Researcher: What is the target, and where does the binder sit?

Modeller: It is a co-chaperone DjlA N-terminal domain-containing protein from Alteromonadaceae, possibly a single domain of it. An antibody Fv sits against a mostly helical surface and an adjoining loop. All structures and binding effects here are inferred by computation, not observed.

Researcher: The target sequence is: MKFDLFLKSMDMGHCHDQKQREALFDLVLFLIVADGVITEQESEFMHKWLDTIEWNADLSKEEYYTTTLIKCYAAIKTDTVEDYLTHRAKLLIDEDMKQQAMQLVRDVAIADDELDAAEQQAIDLLSELLEK

The starting Fv is: VH: EVQLQESGPSLVKPSQTLSLTCSVTGDWRRILFWSWIRKFPGNKLEYMGYITDIGITFYHPSLKSRISITRDTSKNQYYLQLNSVTTEDTATYYCASFPVPVWGAGTTVTVSS VL: DIVLTQSPATLSVTPGDSVSLSCRASQSVEYFLHWYQQKSHESPRLLIKYASTLQSGIPSRFSGSGSGTDFTLSINSVETEDFGMYFCQQLYDVLFTFGGGTKLEIK

This is the structural model for those sequences.
């Protein structure tokens, strides 16, 4: 499954910083919606992931999911993807969080699915940002 | 691309449940927020609520005790149920997709004895 | 709930006039604001998405500006087909509320 190694990496890492959990969430969701289509497999992944992640914020996980869908899609439609992803990736300062984000990028990059231009650009940018 | 069409009764009696169906044709996987909106006499729009692609629902607080939005992916349909209607629920009901808005044609529902 | 207040409630103009419609949010919605036109017996028609991005197929006489709490829809040289209702909608929080509308009518 497209996100199997990423999900396993989540079990090994614990992030105590809610801002970094939100940043990782934003990256996951962006890569899922980048081509404007959510597959059944991606929906199952998101449901399982939302059930398991630790969350300590005023907005519930469900509220954050719905508002983040809007933000991801807006970044695409207003051509501000680079700024959006750069800002979110820079919030990941813990090595465990960076490794989880890199595993996400690897899982998307090696998936059986053909990548569209938006997904490929996002993978390339995130790989560059997270290598530093 | 995506087309949406409402169906259901045009007349409902007070205290009954209003049930509407939205039928979706085209690429339904592009719909993230499966929504119901209504327009009251006097040109006021109310966002009633939605169900997301993964089944999360949010409803207008004034409707939360009476509303249910559900989805059947096998039929490319989603549904509105509004319980215990009154004459104040008389409106034109729209199904709509978001975040890129596509609207159905609307169906007028009158609540009357 | 985020409340959107549209003003004026009614705007009477002659074709050829340029007009501005206001939408004010009770708290910041950043740029997550859409503008719609609705003519009698029609579904709402998206004009402007995300505060300032013109929807494909909408005439360039329509434009949107603003961010945060104060937003403006501008129509340069109103045409007879532009008369009708105009609504703003926010998509910032989980309930995508609408403004009360502005009626654009012939003077």
């Amino acid at each position: 499954m497209k996100f199997d190694l990423f999900l396993k990496s989540m079990d090994m890492g614990h992030c105590h910083d809610q801002k970094q959990r939100e940043a990782l969430f934003d990256l996951v969701l962006f890569l899922i919606v980048a081509d404007g289509v959510i597959t059944e497999q991606e929906s199952e992944f998101m449901h399982k992931w939302l059930d398991t992640i630790e969350w300590n914020a005023d907005l519930s996980k469900e509220e954050y999911y719905t508002t983040t869908l809007i933000k991801c899609y807006a970044a695409i439609k207003t051509d501000t993807v680079e700024d959006y992803l750069t800002h979110r990736a820079k919030l990941l300062i813990d090595e465990d969080m960076k490794q989880q984000a890199m595993q996400l990028v690897r899982d998307v990059a090696i998936a059986d699915d053909e990548l569209d231009a938006a997904e490929q650009q996002a993978i390339d940018l995130l790989s560059e940002l997270l290598e530093k | 691309e995506v087309q949406l069409q409402e169906s259901g009764p045009s007349l409902v009696k007070p205290s009954q449940t209003l049930s509407l169906t939205c039928s979706v044709t085209g690429d339904w996987r592009r719909i993230l927020f499966w929504s119901w909106i209504r327009k009251f006499p006097g040109n006021k729009l109310e966002y009633m609520g939605y169900i997301t692609d993964i089944g999360i629902t949010f409803y207008h607080p004034s409707l939360k005790s009476r509303i249910s939005i559900t989805r059947d992916t096998s039929k490319n349909q989603y549904y509105l149920q509004l319980n215990s209607v009154t004459t104040e629920d008389t409106a034109t009901y729209y199904c709509a997709s978001f975040p890129v808005p596509v609207w159905g044609a609307g169906t007028t529902v009158t609540v009357s004895s | 709930d985020i409340v959107l207040t549209q003003s004026p409630a009614t705007l009477s103009v002659t074709p050829g006039d340029s007009v501005s419609l206001s939408c004010r949010a009770s708290q910041s919605v950043e740029y997550f604001l859409h503008w719609y036109q609705q003519k009698s017996h029609e579904s709402p028609r998206l004009l402007i998405k995300y505060a300032s991005t013109l929807q494909s197929g909408i005439p360039s006489r329509f434009s949107g500006s603003g961010s945060g709490t104060d937003f403006t829809l501008s129509i340069n040289s109103v045409e007879t087909e532009d008369f009708g209702m105009y609504f703003c909608q926010q998509l910032y929080d989980v309930l995508f509320t609408f403004g009360g509308g502005t009626k654009l009518e012939i003077k």

Numbering runs sequentially along each chain. H: and L: mark the heavy and light chains, and target residues have no prefix. The template is the best design so far. What happens with asparagine in place of H:Asp53 and serine in place of L:Val94?

Modeller: H:Asp53 contacts Ile38 and hydrogen-bonds to Tyr65, while L:Val94 rests against Glu63. Predicted affinity rises, and this mutant becomes the template. Asparagine keeps the Tyr65 bond and serine adds one to Thr66. Either that bond or shedding negative charge near an acidic target may help.

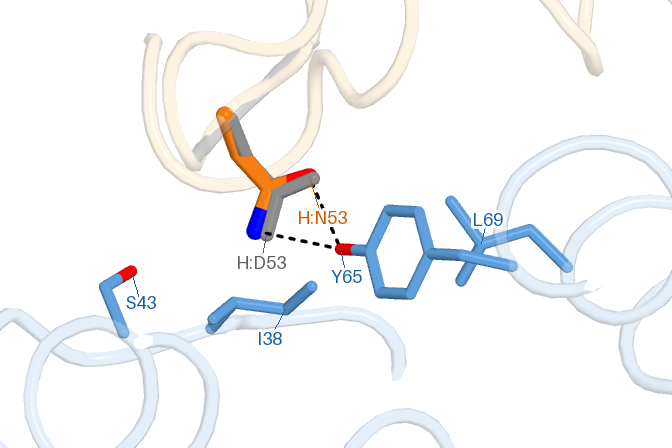
Asparagine in place of H:Asp53 near Ile38 and Tyr65, with the old side chain gray, the new one orange and target residues blue. In every panel, a dashed line is a polar contact in that particular model; the text counts only contacts that most of the models share.

Researcher: And valine in place of H:Leu32, threonine in place of H:Phe33 and valine in place of L:Phe96?

Modeller: H:Leu32 touches Ile38, Leu69 and Tyr73. H:Phe33 covers Thr66, Leu69 and Ile70, and L:Phe96 also meets Ile70. The mutant ranks far lower, with no reliable binding arrangement. The smaller side chains probably leave this hydrophobic patch poorly covered.

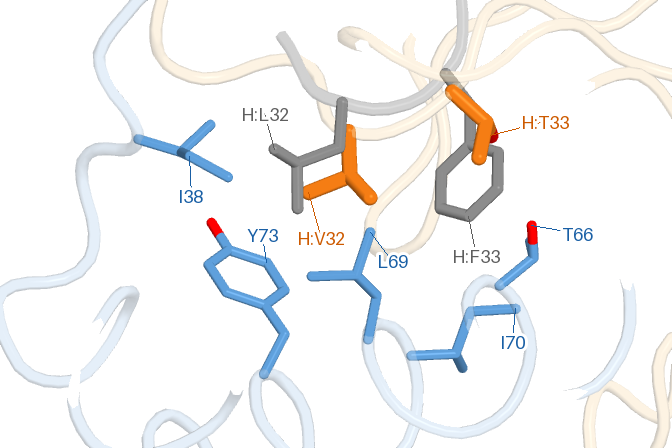
Valine at H:32 and threonine at H:33, near Leu69, Ile70 and Tyr73.

Researcher: What about aspartate in place of H:Asn53 and asparagine in place of L:Tyr31?

Modeller: H:Asn53 hydrogen-bonds to Tyr65, and L:Tyr31 lies against Ala74. Predicted affinity is lower. Aspartate keeps the bond, but L:Asn31 makes no lasting contact. The lost packing, the restored charge or both could be responsible.

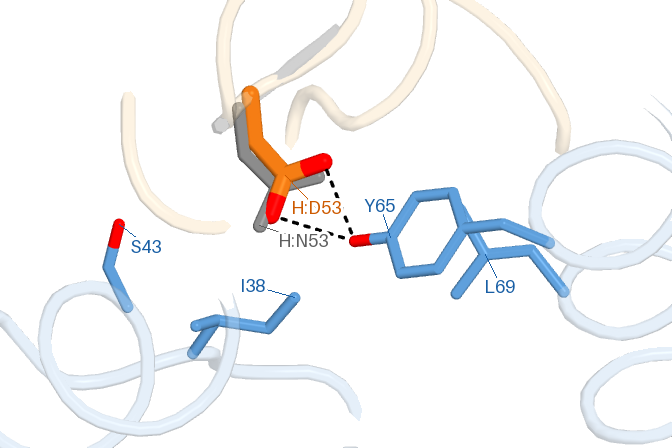
Aspartate at H:53, near Ile38, Ser43 and Tyr65.

Researcher: Threonine in place of H:Ile54 and proline in place of H:Ile56?

Modeller: These CDR-H2 isoleucines share Tyr65, with H:Ile54 also reaching Ser43 and Met46, and H:Ile56 reaching Glu62. The pair of mutations is predicted to be severely damaging, and the Fv's placement becomes uncertain. Threonine offers less nonpolar surface, and proline may distort the loop.

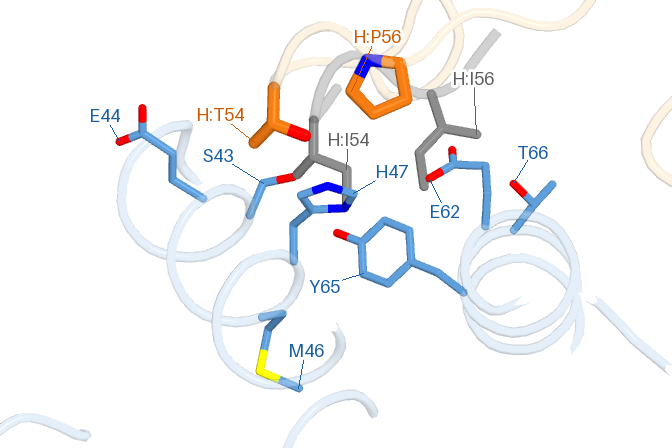
Threonine at H:54 and proline at H:56, near Met46, Glu62 and Tyr65.

Researcher: How about threonine in place of H:Arg30, alanine in place of H:Ile56 and aspartate in place of L:Ser94?

Modeller: H:Arg30 touches Val37, H:Ile56 meets Glu62 and Tyr65, and L:Ser94 hydrogen-bonds to Thr66. Predicted affinity falls sharply, and no trustworthy complex emerges. Plausibly, alanine gives up packing while Glu63 repels the aspartate.

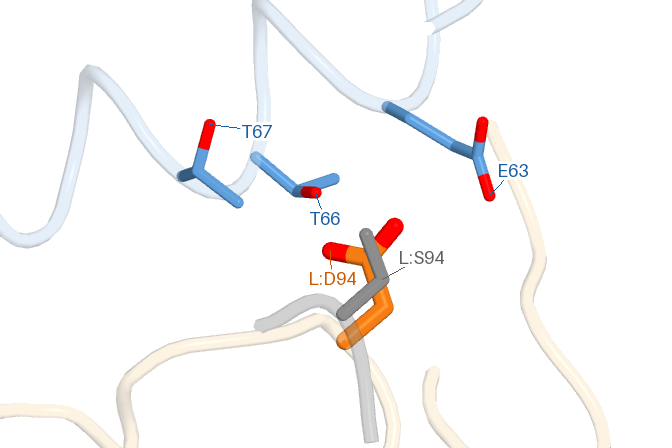
Aspartate at L:94, overlaid on the template's pose near Glu63 and Thr66.

Researcher: Tyrosine in place of H:Asn53, aspartate in place of H:Ile54 and phenylalanine in place of L:Tyr31?

Modeller: H:Asn53 bonds to Tyr65, H:Ile54 contacts Ser43, Met46 and Tyr65, and L:Tyr31 touches Ala74. This mutant is far inferior by the score. The new rings keep the Tyr65 bond and Ala74 contact, and aspartate hydrogen-bonds to Ser43 and His47. However, H:Arg29 loses its backbone bond with Ile38. The added polar contacts apparently cannot replace that bond and the isoleucine's packing.

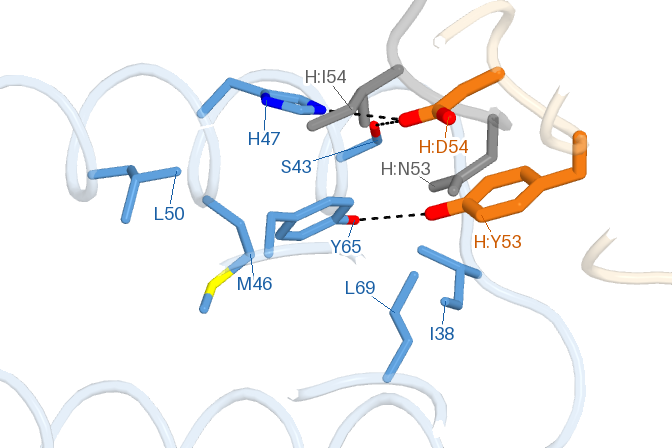
Tyrosine at H:53 and aspartate at H:54, near Ser43, His47 and Tyr65.

Researcher: What of glutamine in place of H:Arg30, phenylalanine in place of H:Ile54 and tyrosine in place of H:Phe58?

Modeller: H:Arg30 meets Val37, H:Ile54 sits among Ser43, Met46 and Tyr65, and H:Phe58 grazes Glu63. Predicted affinity is much lower, with no dependable pose. Position H:54 may need a particular shape as well as hydrophobicity, though the other mutations could contribute.

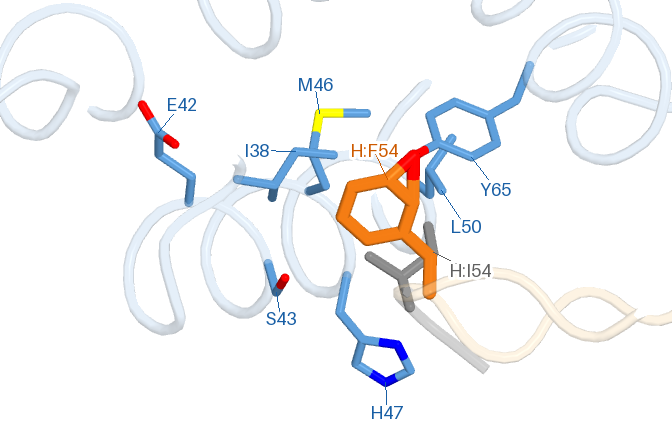
Phenylalanine at H:54, near Ser43, Met46 and Tyr65.

Researcher: Valine in place of H:Leu32, leucine in place of H:Phe33 and arginine in place of H:Pro99?

Modeller: H:Leu32 and H:Phe33 cover the patch around Leu69, and H:Pro99 contacts Ile70 and Tyr73. The mutant ranks much lower. Valine keeps the contacts at H:32 and arginine hydrogen-bonds to the Gly36 backbone, but H:Leu33 only brushes Thr66, and L:Ser94 loses its bond. Removing the aromatic ring is one likely cost.

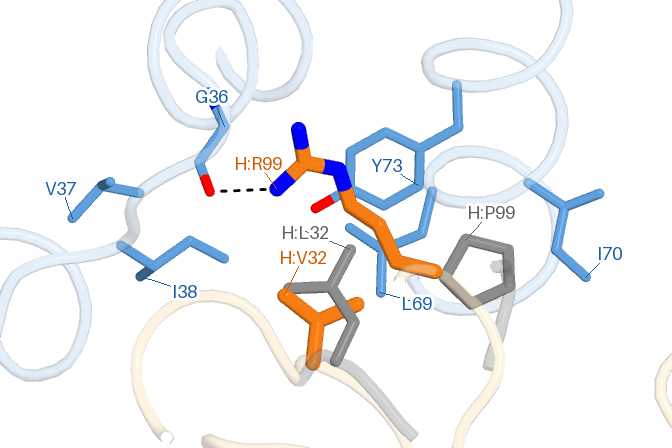
Valine at H:32 and arginine at H:99, near Gly36, Ile38 and Tyr73.

Researcher: And alanine in place of H:Leu32 with leucine in place of H:Thr52?

Modeller: H:Leu32 contacts Ile38, Leu69 and Tyr73, while H:Thr52 just skims Tyr65 and Thr66. The combination is predicted to be advantageous and becomes the template. Alanine retains only Tyr73, and H:Leu52 settles against Tyr65. That nonpolar packing may outweigh the losses, which include the hydrogen bonds from H:Asn53 to Tyr65 and L:Ser94 to Thr66.

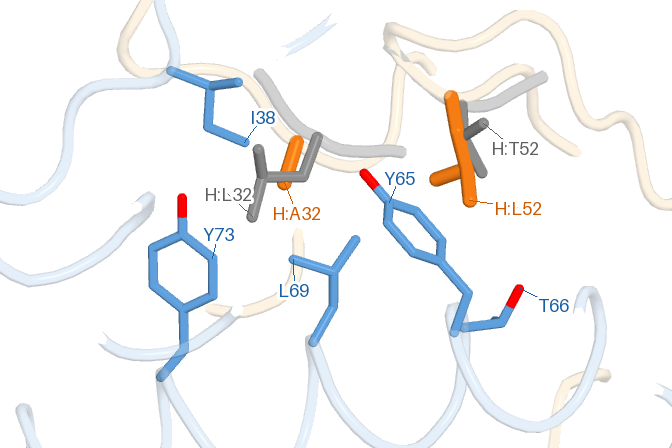
Alanine at H:32 and leucine at H:52, near Tyr65, Leu69 and Tyr73.

Researcher: Arginine in place of H:Leu52 and lysine in place of L:Leu91?

Modeller: H:Leu52 rests on Tyr65, and L:Leu91 lightly touches Ile70. Predicted affinity falls steeply, leaving the pose unresolved. Burying charges against these largely nonpolar side chains is probably costly, even on an acidic target.

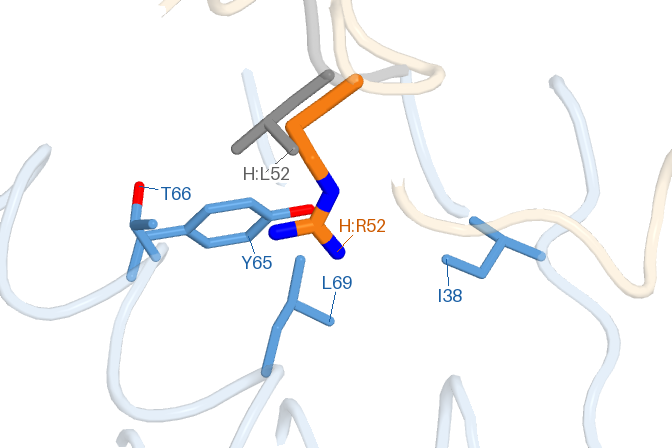
Arginine at H:52, overlaid on the template's pose near Tyr65 and Thr66.

Researcher: What about leucine in place of H:Ala32 and aspartate in place of H:Asn53?

Modeller: H:Ala32 contacts Tyr73, and H:Asn53 grazes Ile38 and Ser43. Restoring these starting residues is predicted to be strongly damaging. Leucine still meets Tyr73, aspartate meets Ile38, and H:Arg30 loses Val37. These small shifts do not explain so large a drop.

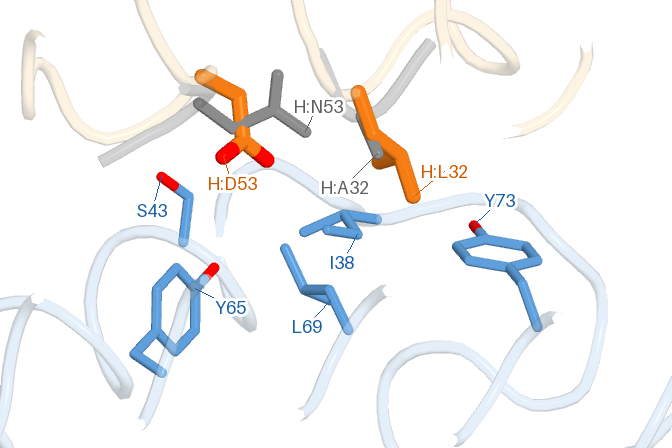
Leucine at H:32 and aspartate at H:53, near Ile38, Ser43 and Tyr73.

Researcher: Asparagine in place of H:Pro101, leucine in place of L:Phe32 and valine in place of L:Thr53?

Modeller: H:Pro101 has no lasting target contact, L:Phe32 covers Ile70, Lys71 and Ala74, and L:Thr53 brushes Lys77 and Thr78. The mutant ranks higher and becomes the template. None of the new residues makes more than slight contact. Elsewhere, H:Leu52 gains Thr66 and H:Phe98 gains Tyr73, although L:Lys49 nears the like-charged Lys77. The benefit may come indirectly from a shift in fit, and no single mutation can be credited.

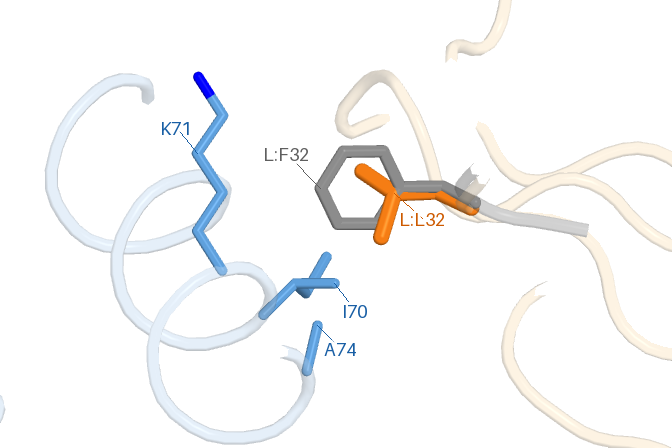
Leucine at L:32, near Ile70, Lys71 and Ala74.

Researcher: How about lysine in place of H:Asp27, methionine in place of L:Tyr50 and isoleucine in place of L:Ser94?

Modeller: L:Tyr50 lies across Ala74, Lys77 and Thr78. H:Asp27 only skims Val37, as L:Ser94 does Glu63, Thr66 and Thr67. Predicted affinity is far lower, and the Fv cannot be placed reliably. Losing the tyrosine's broad ring is a plausible cause.

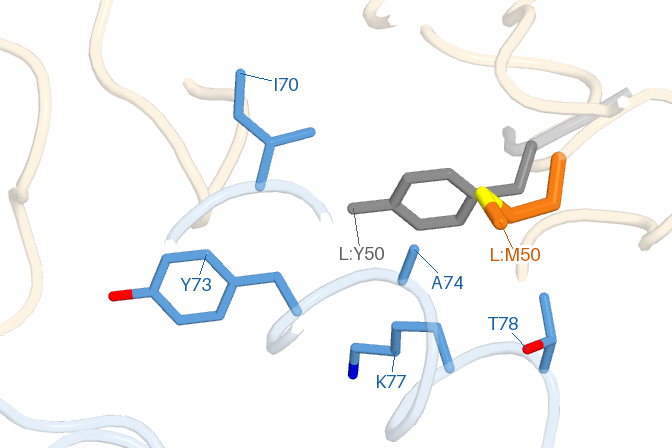
Methionine at L:50, overlaid on the template's pose near Ala74, Lys77 and Thr78.

Researcher: Threonine in place of H:Ile54 and glycine in place of L:Tyr50?

Modeller: H:Ile54 now contacts Ser43 and Tyr65, and L:Tyr50 covers Ala74, Lys77 and Thr78. By the score, this mutant is greatly inferior. No convincing complex emerges, probably because packing is stripped from both ends of the site.

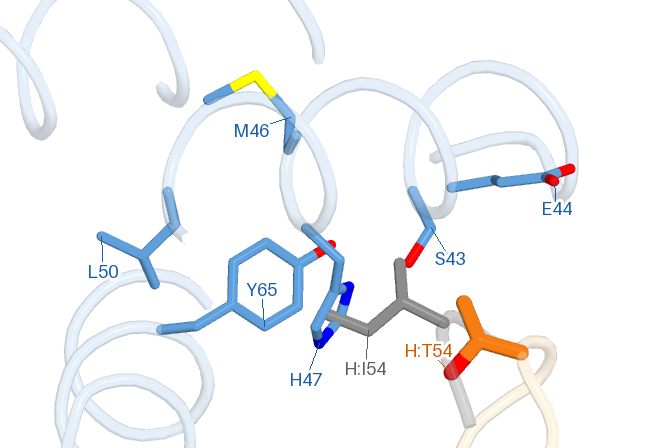
Threonine at H:54, near Ser43 and Tyr65.

Researcher: And proline in place of H:Phe98 with isoleucine in place of L:Tyr50?

Modeller: H:Phe98 meets Tyr73, while L:Tyr50 spans Ala74, Lys77 and Thr78. Predicted affinity falls a long way. Proline makes no stable contact, isoleucine misses Lys77, and H:Ala32, H:Leu52 and H:Ile56 lose Tyr73, Thr66 and Tyr65, respectively. One or both rings may help seat the wider interface.

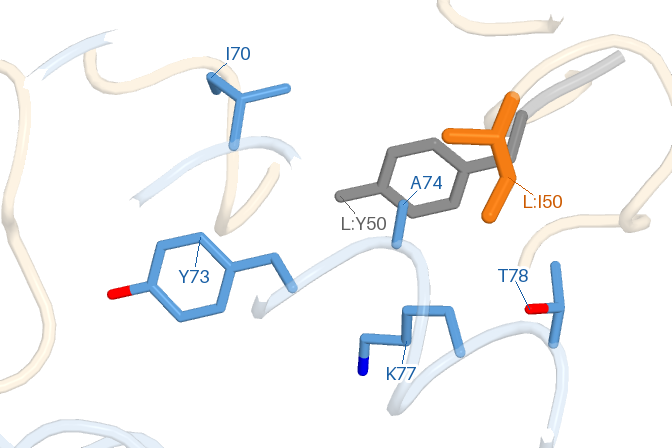
Isoleucine at L:50, near Ala74, Lys77 and Thr78.

Researcher: Which design is best overall?

Modeller: The template carrying H:Ala32, H:Leu52, H:Asn53, H:Asn101, L:Leu32, L:Val53 and L:Ser94. Its predicted affinity is far higher than the starting design's, and its interface is modelled with confidence. Its sequence is: VH: EVQLQESGPSLVKPSQTLSLTCSVTGDWRRIAFWSWIRKFPGNKLEYMGYILNIGITFYHPSLKSRISITRDTSKNQYYLQLNSVTTEDTATYYCASFPVNVWGAGTTVTVSS VL: DIVLTQSPATLSVTPGDSVSLSCRASQSVEYLLHWYQQKSHESPRLLIKYASVLQSGIPSRFSGSGSGTDFTLSINSVETEDFGMYFCQQLYDSLFTFGGGTKLEIK

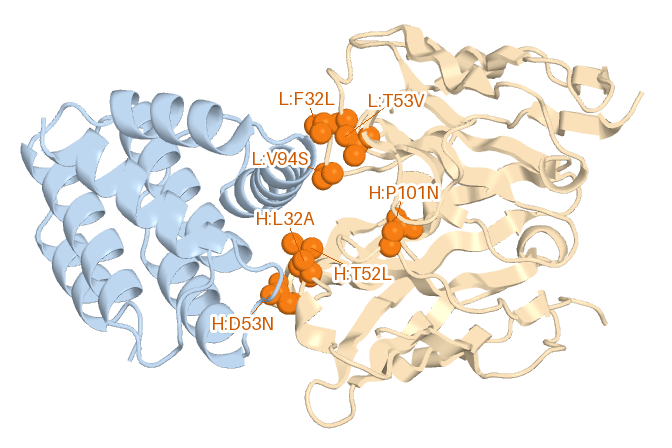
The whole final complex, with the target pale blue, the binder pale orange and side chains that differ from the start as orange spheres.

Researcher: What does this target want from a binder?

Modeller: The predictions favor nonpolar coverage of the helix from Glu62 to Thr78. Aromatic rings suit H:Phe33 over Thr66, Leu69 and Ile70, L:Phe96 on Ile70, H:Phe98 on Tyr73, and L:Tyr50 across Ala74, Lys77 and Thr78. Around Tyr65, they favor the aliphatic H:Leu52, H:Ile54 and H:Ile56, together with a small H:Ala32 and a neutral H:Asn53, which hydrogen-bonds to Ser43 in the final model. H:Arg29 holds the target's loop through a backbone bond with Ile38.

They disfavor charges at H:52, H:54 and L:91, and trading packing for hydrogen bonds. Every mutant replacing H:Phe33, H:Ile54, H:Ile56 or L:Tyr50 ranks far lower, so these look worth preserving, though the mutations always come in groups and each position's share remains an inference.